Side-chain swaps in a nanobody against a gas vesicle protein

The starting design was a 121-residue nanobody (VHH), modelled against the strands and an adjoining loop of a gas vesicle protein from Streptomycetaceae. Every structure here, and every gain, loss or lack of change, was estimated by computation rather than measured.

Target sequence: MIPTLITLPRTAADEIGPRRPGAIYQNADGRFEVLALITDSREAAQLLRRDSARWAVIVRDTLRPDGQPFAVGSVWTTSDYLLREGRPAYTQAA

Starting nanobody: QVQLVESGGGLVQPGGSLRLSCAASGFNFDEYMMNWVRQPPGKGLEWVSGILGGGATKTYADSVEGRFTIIRDNDKKMVYLQMTSLKTEDTAVYYCARYESWETGSRGRHEGQGTQVTVSS

Here is the predicted structure of the unmutated complex.
Amino acid sequence: MIPTLITLPRTAADEIGPRRPGAIYQNADGRFEVLALITDSREAAQLLRRDSARWAVIVRDTLRPDGQPFAVGSVWTTSDYLLREGRPAYTQAA
Amino acid sequence: QVQLVESGGGLVQPGGSLRLSCAASGFNFDEYMMNWVRQPPGKGLEWVSGILGGGATKTYADSVEGRFTIIRDNDKKMVYLQMTSLKTEDTAVYYCARYESWETGSRGRHEGQGTQVTVSS
């Protein structure tokens, strides 16, 4: 069975940017592999400990093999660099 | 007081299967992502798999994806790791770990004693 892609609001899709499961990106804080996108607002709020959170990205630091995954809610900016594309995970809403 | 108790390890042949269990107590279990980490002989800790509080979102290291399945039962406060197609490289002590903030998440403070998995001919 082929999984159905999740539909995201345009603003969430813009904020998440190209982060898809399997993607690797880099910024001033490190180099990160995207493991999952969390689009359930309740779950995202719990992970980020912010009531207003609408999404979260689960990542791990690829430069620390003992590092466990953690959630980030940071908006994708020109300071983030995509090093490897991930798998499709969602489509933008019209 | 947070407690995590791993069990289910053992000696298996390559290609075999094994299911690890982790019993959790002392915290609001369904609110936390849970992880499996492992330590191969003579090596440091290596993250294996994670599962979010609701149980629907699961993550895997590349080396185990397609072979291992992480499962949780929030009513019983249990995490499981179903391992199939085991390789000698999977030999390690396996630990269950509670998700912590980035600052504390890799320190092992909320890991149990572990359970030994040995994959050998």

Residues are numbered sequentially along each chain, not by an antibody scheme. The binder's Trp47 lay against target Leu35, Arg60, Gln68 and Pro69, and its Asn35 and Val37 also met Gln68, the asparagine through a hydrogen bond. Binder Leu52, Thr57 and Thr59 shared a nonpolar patch formed by target Leu35, Ile38 and Leu47, while binder Tyr99 and Trp102 leaned on target Phe70. Each mutant was compared with the parent sequence, meaning the best design up to that point, and all swaps were in the binder.

The first mutant, Thr104→Ser/Gly105→Ser, was predicted to be harmless but no improvement. Neither position held a lasting contact with the target before or after, so these small side chains probably had little to alter. The starting design remained the parent sequence.

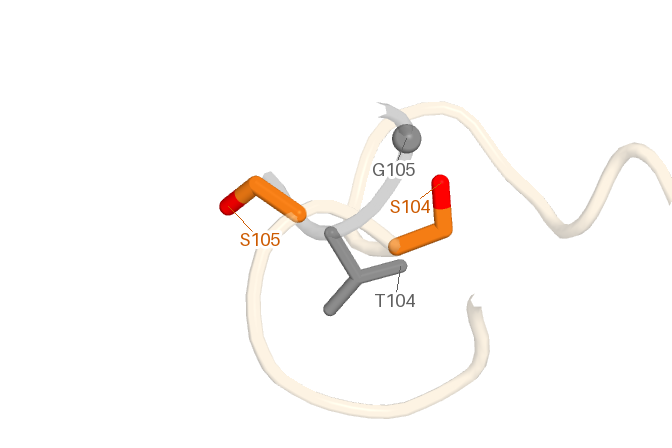
Thr104→Ser/Gly105→Ser, with old side chains in gray and new in orange; target residues are blue in the close-ups, though none is near enough to appear here. Dashes in these pictures mark polar contacts in a single prediction; a bond that most other predictions lack is treated as absent in the text.

Trp102→Leu/Ser106→Lys was also predicted to be neutral. Leucine gave up the tryptophan's contact with target Phe70, and lysine lost the serine's faint touch on target Gln68. Elsewhere, binder Glu31 gained a backbone hydrogen bond to target Gln46, which may have offset the losses. Neither swap was kept.

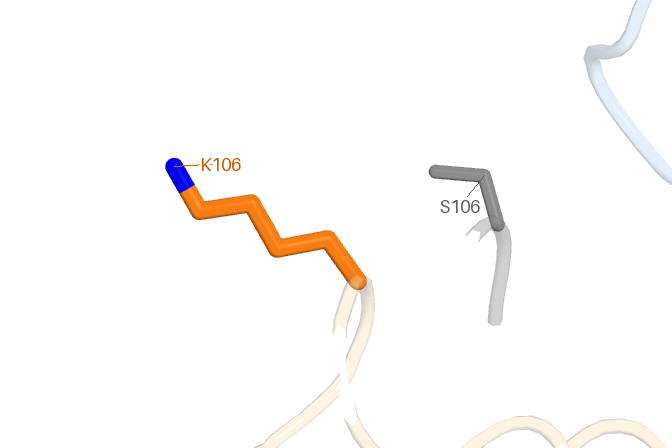
Ser106→Lys, with the old binder laid onto the new pose and no target residue close enough to draw.

For Tyr99→Trp/Trp102→Gly, the predicted effect was harmful. Tyr99 had rested on target Pro69 and Phe70 and hydrogen-bonded to the backbone of Ala71, whereas the mutant could not be placed reliably on the target. Tryptophan lacks tyrosine's hydroxyl, and glycine has no side chain to cover Phe70, so either swap could have been responsible. The pair was dropped.

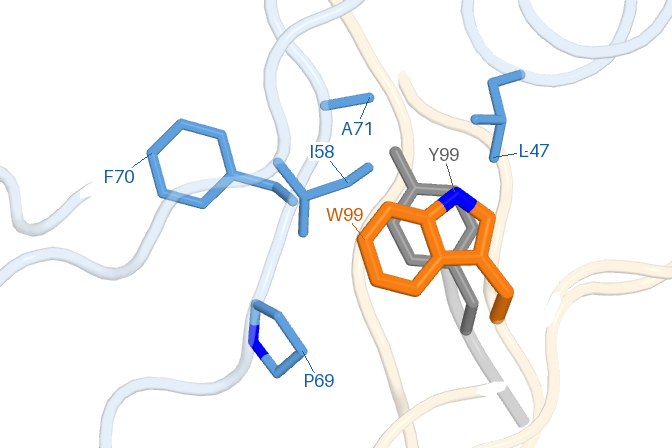
Tyr99→Trp beside target Leu47, Ile58, Pro69, Phe70 and Ala71.

Asn35→Pro/Leu52→Ile was predicted to be harmful and was discarded. In the parent sequence, Asn35 bonded to target Gln68 and Leu52 sat against target Ile38 and Leu47; the mutant had no dependable binding arrangement. Proline cannot make that side-chain hydrogen bond and tends to disturb strands, while isoleucine branches closer to the backbone than leucine. Their effects could not be separated.

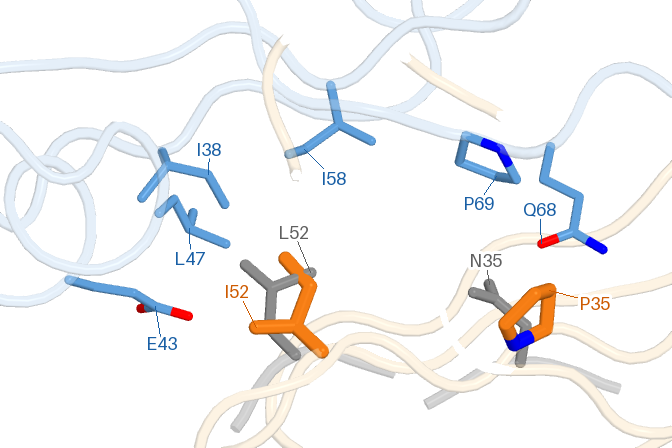
Leu52→Ile and Asn35→Pro with target Ile38, Glu43, Leu47, Ile58, Gln68 and Pro69.

Met33→Tyr/Thr57→Ile came out as harmless in the prediction, without displacing the parent sequence. Tyrosine settled against target Leu47, which methionine had only grazed. Isoleucine, however, traded the threonine's firm contact with target Ile38 for glancing ones in that area. A small gain and a small loss may have cancelled.

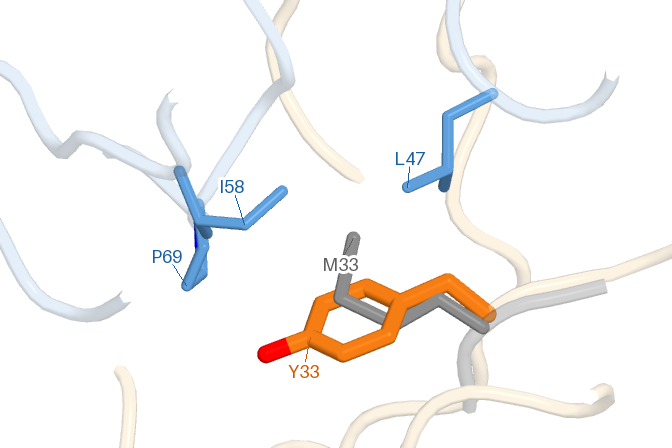
Met33→Tyr near target Leu47, Ile58 and Pro69.

The mutant Leu52→Lys/Thr57→Met was predicted to be very harmful. Both original residues had pressed on target Ile38, and without them the nanobody's position became uncertain. A charged group is costly to pull out of water and set against nonpolar side chains, which could count against lysine, although the longer methionine may also have fitted poorly. The parent sequence stood.

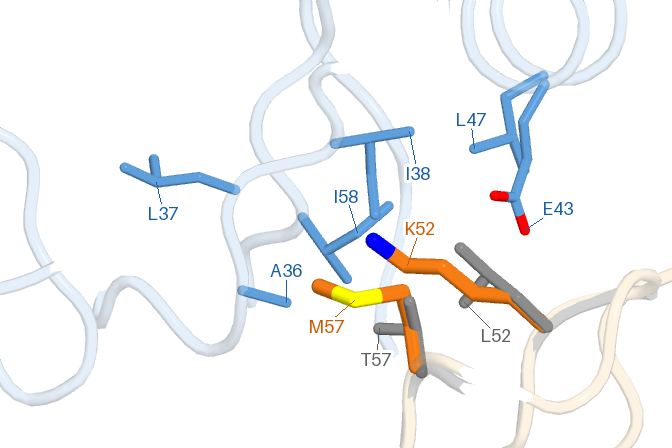
Leu52→Lys/Thr57→Met laid onto the earlier design's pose, with target Ala36, Leu37, Ile38, Glu43, Leu47 and Ile58.

On its own, Asn35→Phe was predicted to be harmful, and it was set aside. The small amide that had hydrogen-bonded to target Gln68 became a bulky ring with no polar group, and no convincing complex emerged. As a single swap, this tied the loss to binder position 35, plausibly through crowding or the missing bond.

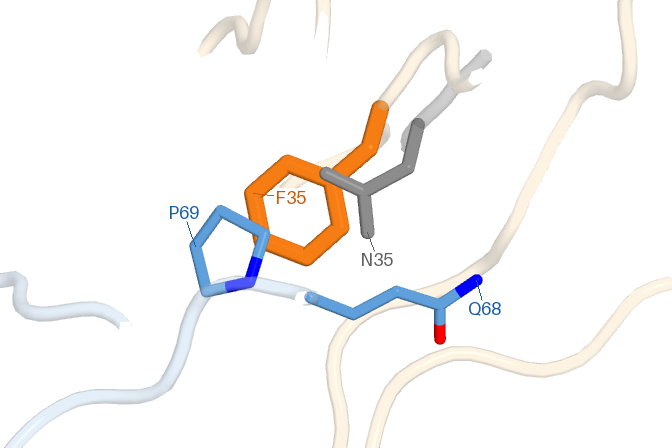
Asn35→Phe next to target Gln68 and Pro69.

Leu52→Lys/Thr59→Trp had a harmful predicted effect as well. It replaced the leucine on target Ile38 and Leu47 and the threonine on target Leu35, leaving a model too uncertain to read new contacts from. Lysine at binder position 52 had now been rejected with two different partners, which cast suspicion on it without clearing the large tryptophan.

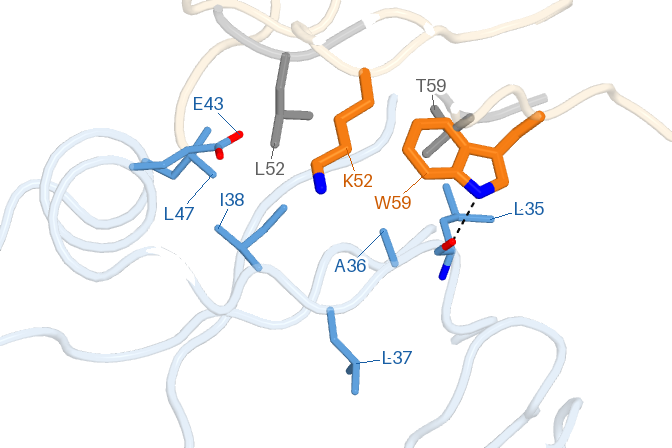
Leu52→Lys/Thr59→Trp with target Leu35, Ala36, Leu37, Ile38, Glu43 and Leu47.

The single swap Leu52→Asp was predicted to be harmful. Again the nanobody found no well-defined seat, and this time position 52 alone was responsible. Aspartate is short and charged, so it probably covered target Ile38 and Leu47 poorly, and nearby target Glu43 may have repelled it. Leucine stayed.

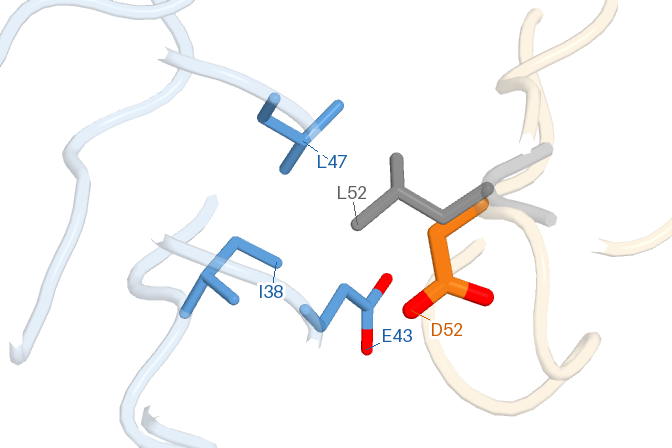
Leu52→Asp among target Ile38, Glu43 and Leu47.

With Gly54→Asn/Ala56→Lys, the predicted result was neutral. Asparagine formed a hydrogen bond to target Glu43, which glycine had scarcely reached, and position 56 made no stable contact in either form. A surface hydrogen bond often adds little because it replaces bonds to water, and that may have applied here. The starting design was still the parent sequence.

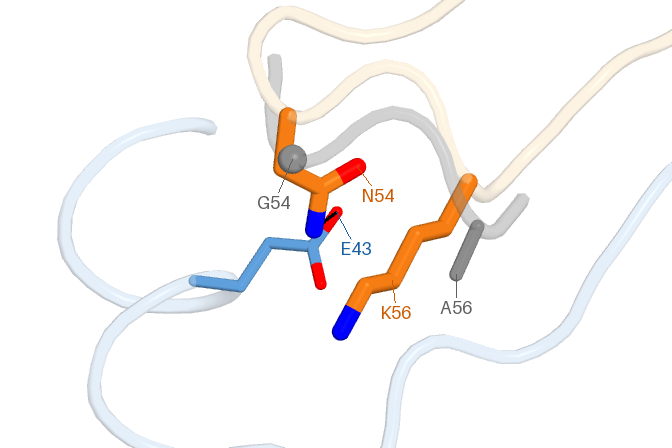
Gly54→Asn/Ala56→Lys with target Glu43.

Trp102→Met/Ser106→Asn was predicted to be helpful and became the new parent sequence. Methionine, flexible and nonpolar, preserved the contact with target Phe70, while position 106 went from brushing target Gln68 to making a backbone hydrogen bond with it. The surroundings adjusted too: binder Met33 met target Pro69, and binder Asp62 formed a salt bridge with target Arg84. Binder Tyr99 left target Phe70 and came against Gln68, from which binder Val37 and Trp47 withdrew. The benefit may have come from this wider resettling, and neither swap could claim it alone.

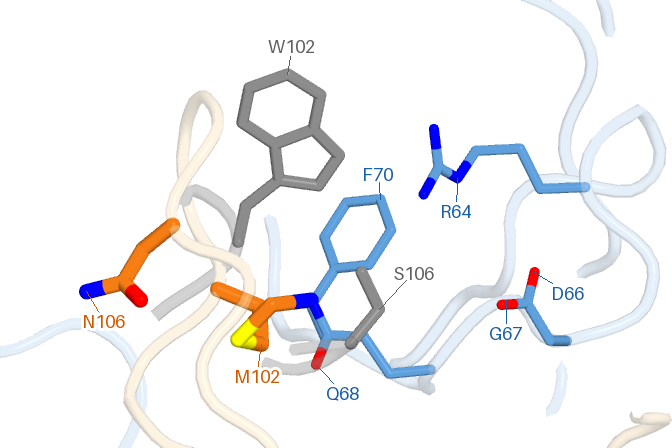
Trp102→Met/Ser106→Asn with target Arg64, Asp66, Gly67, Gln68 and Phe70.

Against that new parent sequence, Thr57→Leu/Met102→His was predicted to be strongly harmful. The nanobody shifted, and position 57 moved from target Ile38 to Ala36. Histidine, more polar than methionine, abandoned target Phe70 and only skimmed Arg49. Binder Val37 and Trp47 returned to target Gln68, but the salt bridge to target Arg84 was lost. Giving up nonpolar contacts along with that charge pair probably outweighed the gains, and the mutant was dropped.

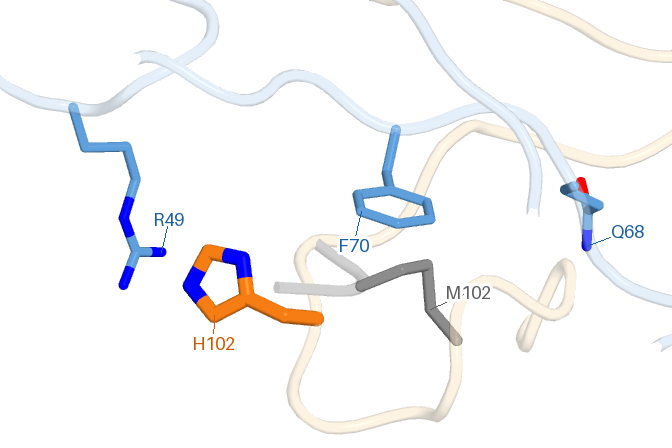
Met102→His near target Arg49, Gln68 and Phe70.

The prediction for Asn35→Tyr/Gly108→Gln was harmful. Asn35 now only lightly touched target Pro69, and tyrosine made fuller contact there, while position 108 stayed free. Yet the binder moved: its Met33 slid from target Pro69 to Ile58, and its Trp47 lost both target Arg60 and a backbone bond with Pro65. Binder Leu52 and Thr59 picked up contacts, but the ring may have bought its own fit at its neighbours' expense. Neither swap was carried forward.

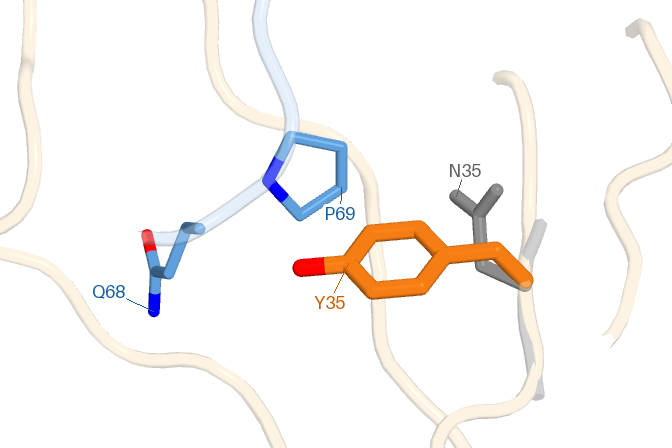
Asn35→Tyr with target Gln68 and Pro69, the old binder laid onto the new pose.

Arg107→Ser, made alone, was predicted to be helpful. The arginine had sat close to target Arg64, positive charge against positive charge. Serine removed that likely repulsion and hydrogen-bonded to target Gln68 through both backbone and side chain. Binder Thr104 added a backbone bond to the same glutamine, and binder Glu46 and Met102 reached target Pro65 and Pro69, respectively. A small neutral residue apparently let the two loops fit together more closely, and the swap joined the parent sequence.

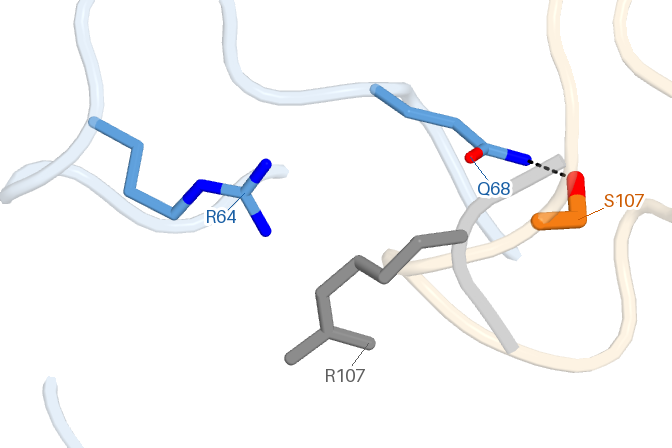
Arg107→Ser with target Arg64 and Gln68.

Ala56→Lys/Gly108→Lys was predicted to be helpful, and both swaps were kept. Neither position had a persistent contact with the target before or after, so the contacts did not explain the gain. Lys56 had appeared earlier in a neutral mutant, but with a different partner and parent sequence, which left the credit here undecided.

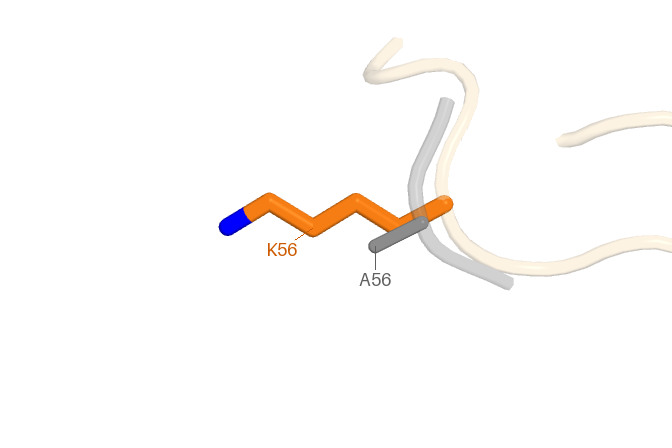
Ala56→Lys, with no target residue near enough to be shown.

Leu52→Arg/Thr59→Leu was predicted to be severely harmful. Arginine left target Ile38 to lie against Leu47 and form a salt bridge with Glu43, and the new leucine extended the threonine's contact with target Leu35 to Ile58 and Pro69. Binder Met33 and Asn35 also engaged target Gln68. However, binder Met102 came away from target Pro69 and Phe70, and binder Glu46 from target Pro65. Attractive local contacts seem to have cost more valuable ones elsewhere, and the pair was rejected.

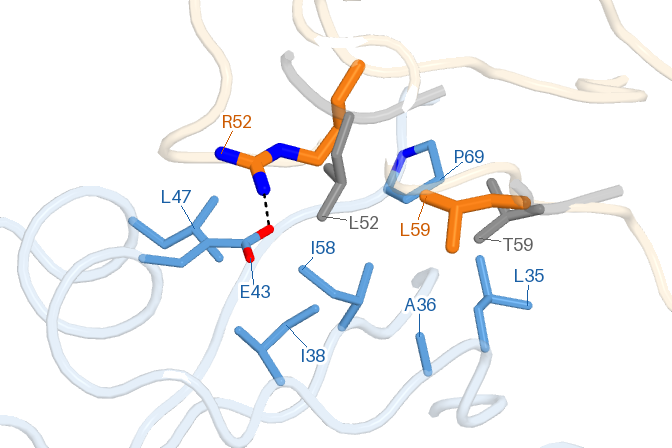
Leu52→Arg/Thr59→Leu with target Leu35, Ala36, Ile38, Glu43, Leu47, Ile58 and Pro69.

The best design overall carried Ala56→Lys/Trp102→Met/Ser106→Asn/Arg107→Ser/Gly108→Lys. It was predicted to be far better than the start, and its interface was modelled with confidence.

Final nanobody: QVQLVESGGGLVQPGGSLRLSCAASGFNFDEYMMNWVRQPPGKGLEWVSGILGGGKTKTYADSVEGRFTIIRDNDKKMVYLQMTSLKTEDTAVYYCARYESMETGNSKRHEGQGTQVTVSS

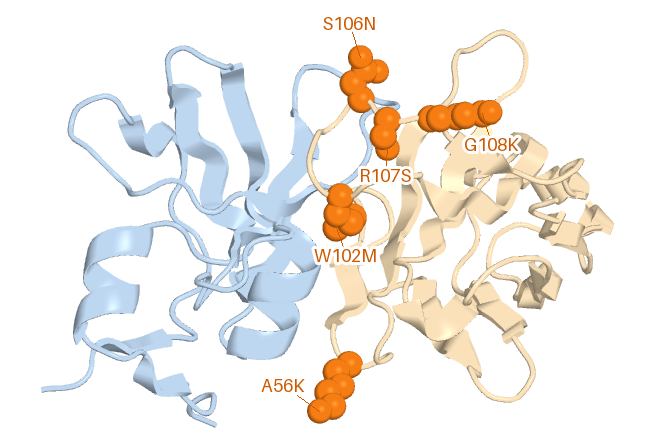
The whole final complex, with the target in pale blue, the binder in pale orange and side chains that differ from the start as orange spheres.

The predictions favored a binder that covered the target's nonpolar surface while offering hydrogen bonds to its Gln68. In the final model, binder Met102 lay across target Leu47, Ile58, Pro69 and Phe70, and binder Trp47 across target Leu35, Arg60 and Pro69. Binder Leu52 and Thr59 held target Ile38 and Leu35, respectively. Target Gln68 rested against binder Tyr99 and made backbone hydrogen bonds with the binder's small polar Ser101, Thr104 and Ser107. Acidic binder residues completed the fit, Asp62 pairing with target Arg84 and Glu103 with target Arg49.

The predictions also favored keeping leucine at binder position 52, a small amide at 35, a flexible nonpolar side chain at 102 and a small neutral one at 107, with lysines at 56 and 108 helping as a pair for no evident reason. They disfavored charge at 52, rings at 35 and a positive charge at 107 beside target Arg64. Mutants with glycine or histidine at 102 fared poorly too, though each carried a second swap. A new contact was not enough in these models when the established ones paid for it.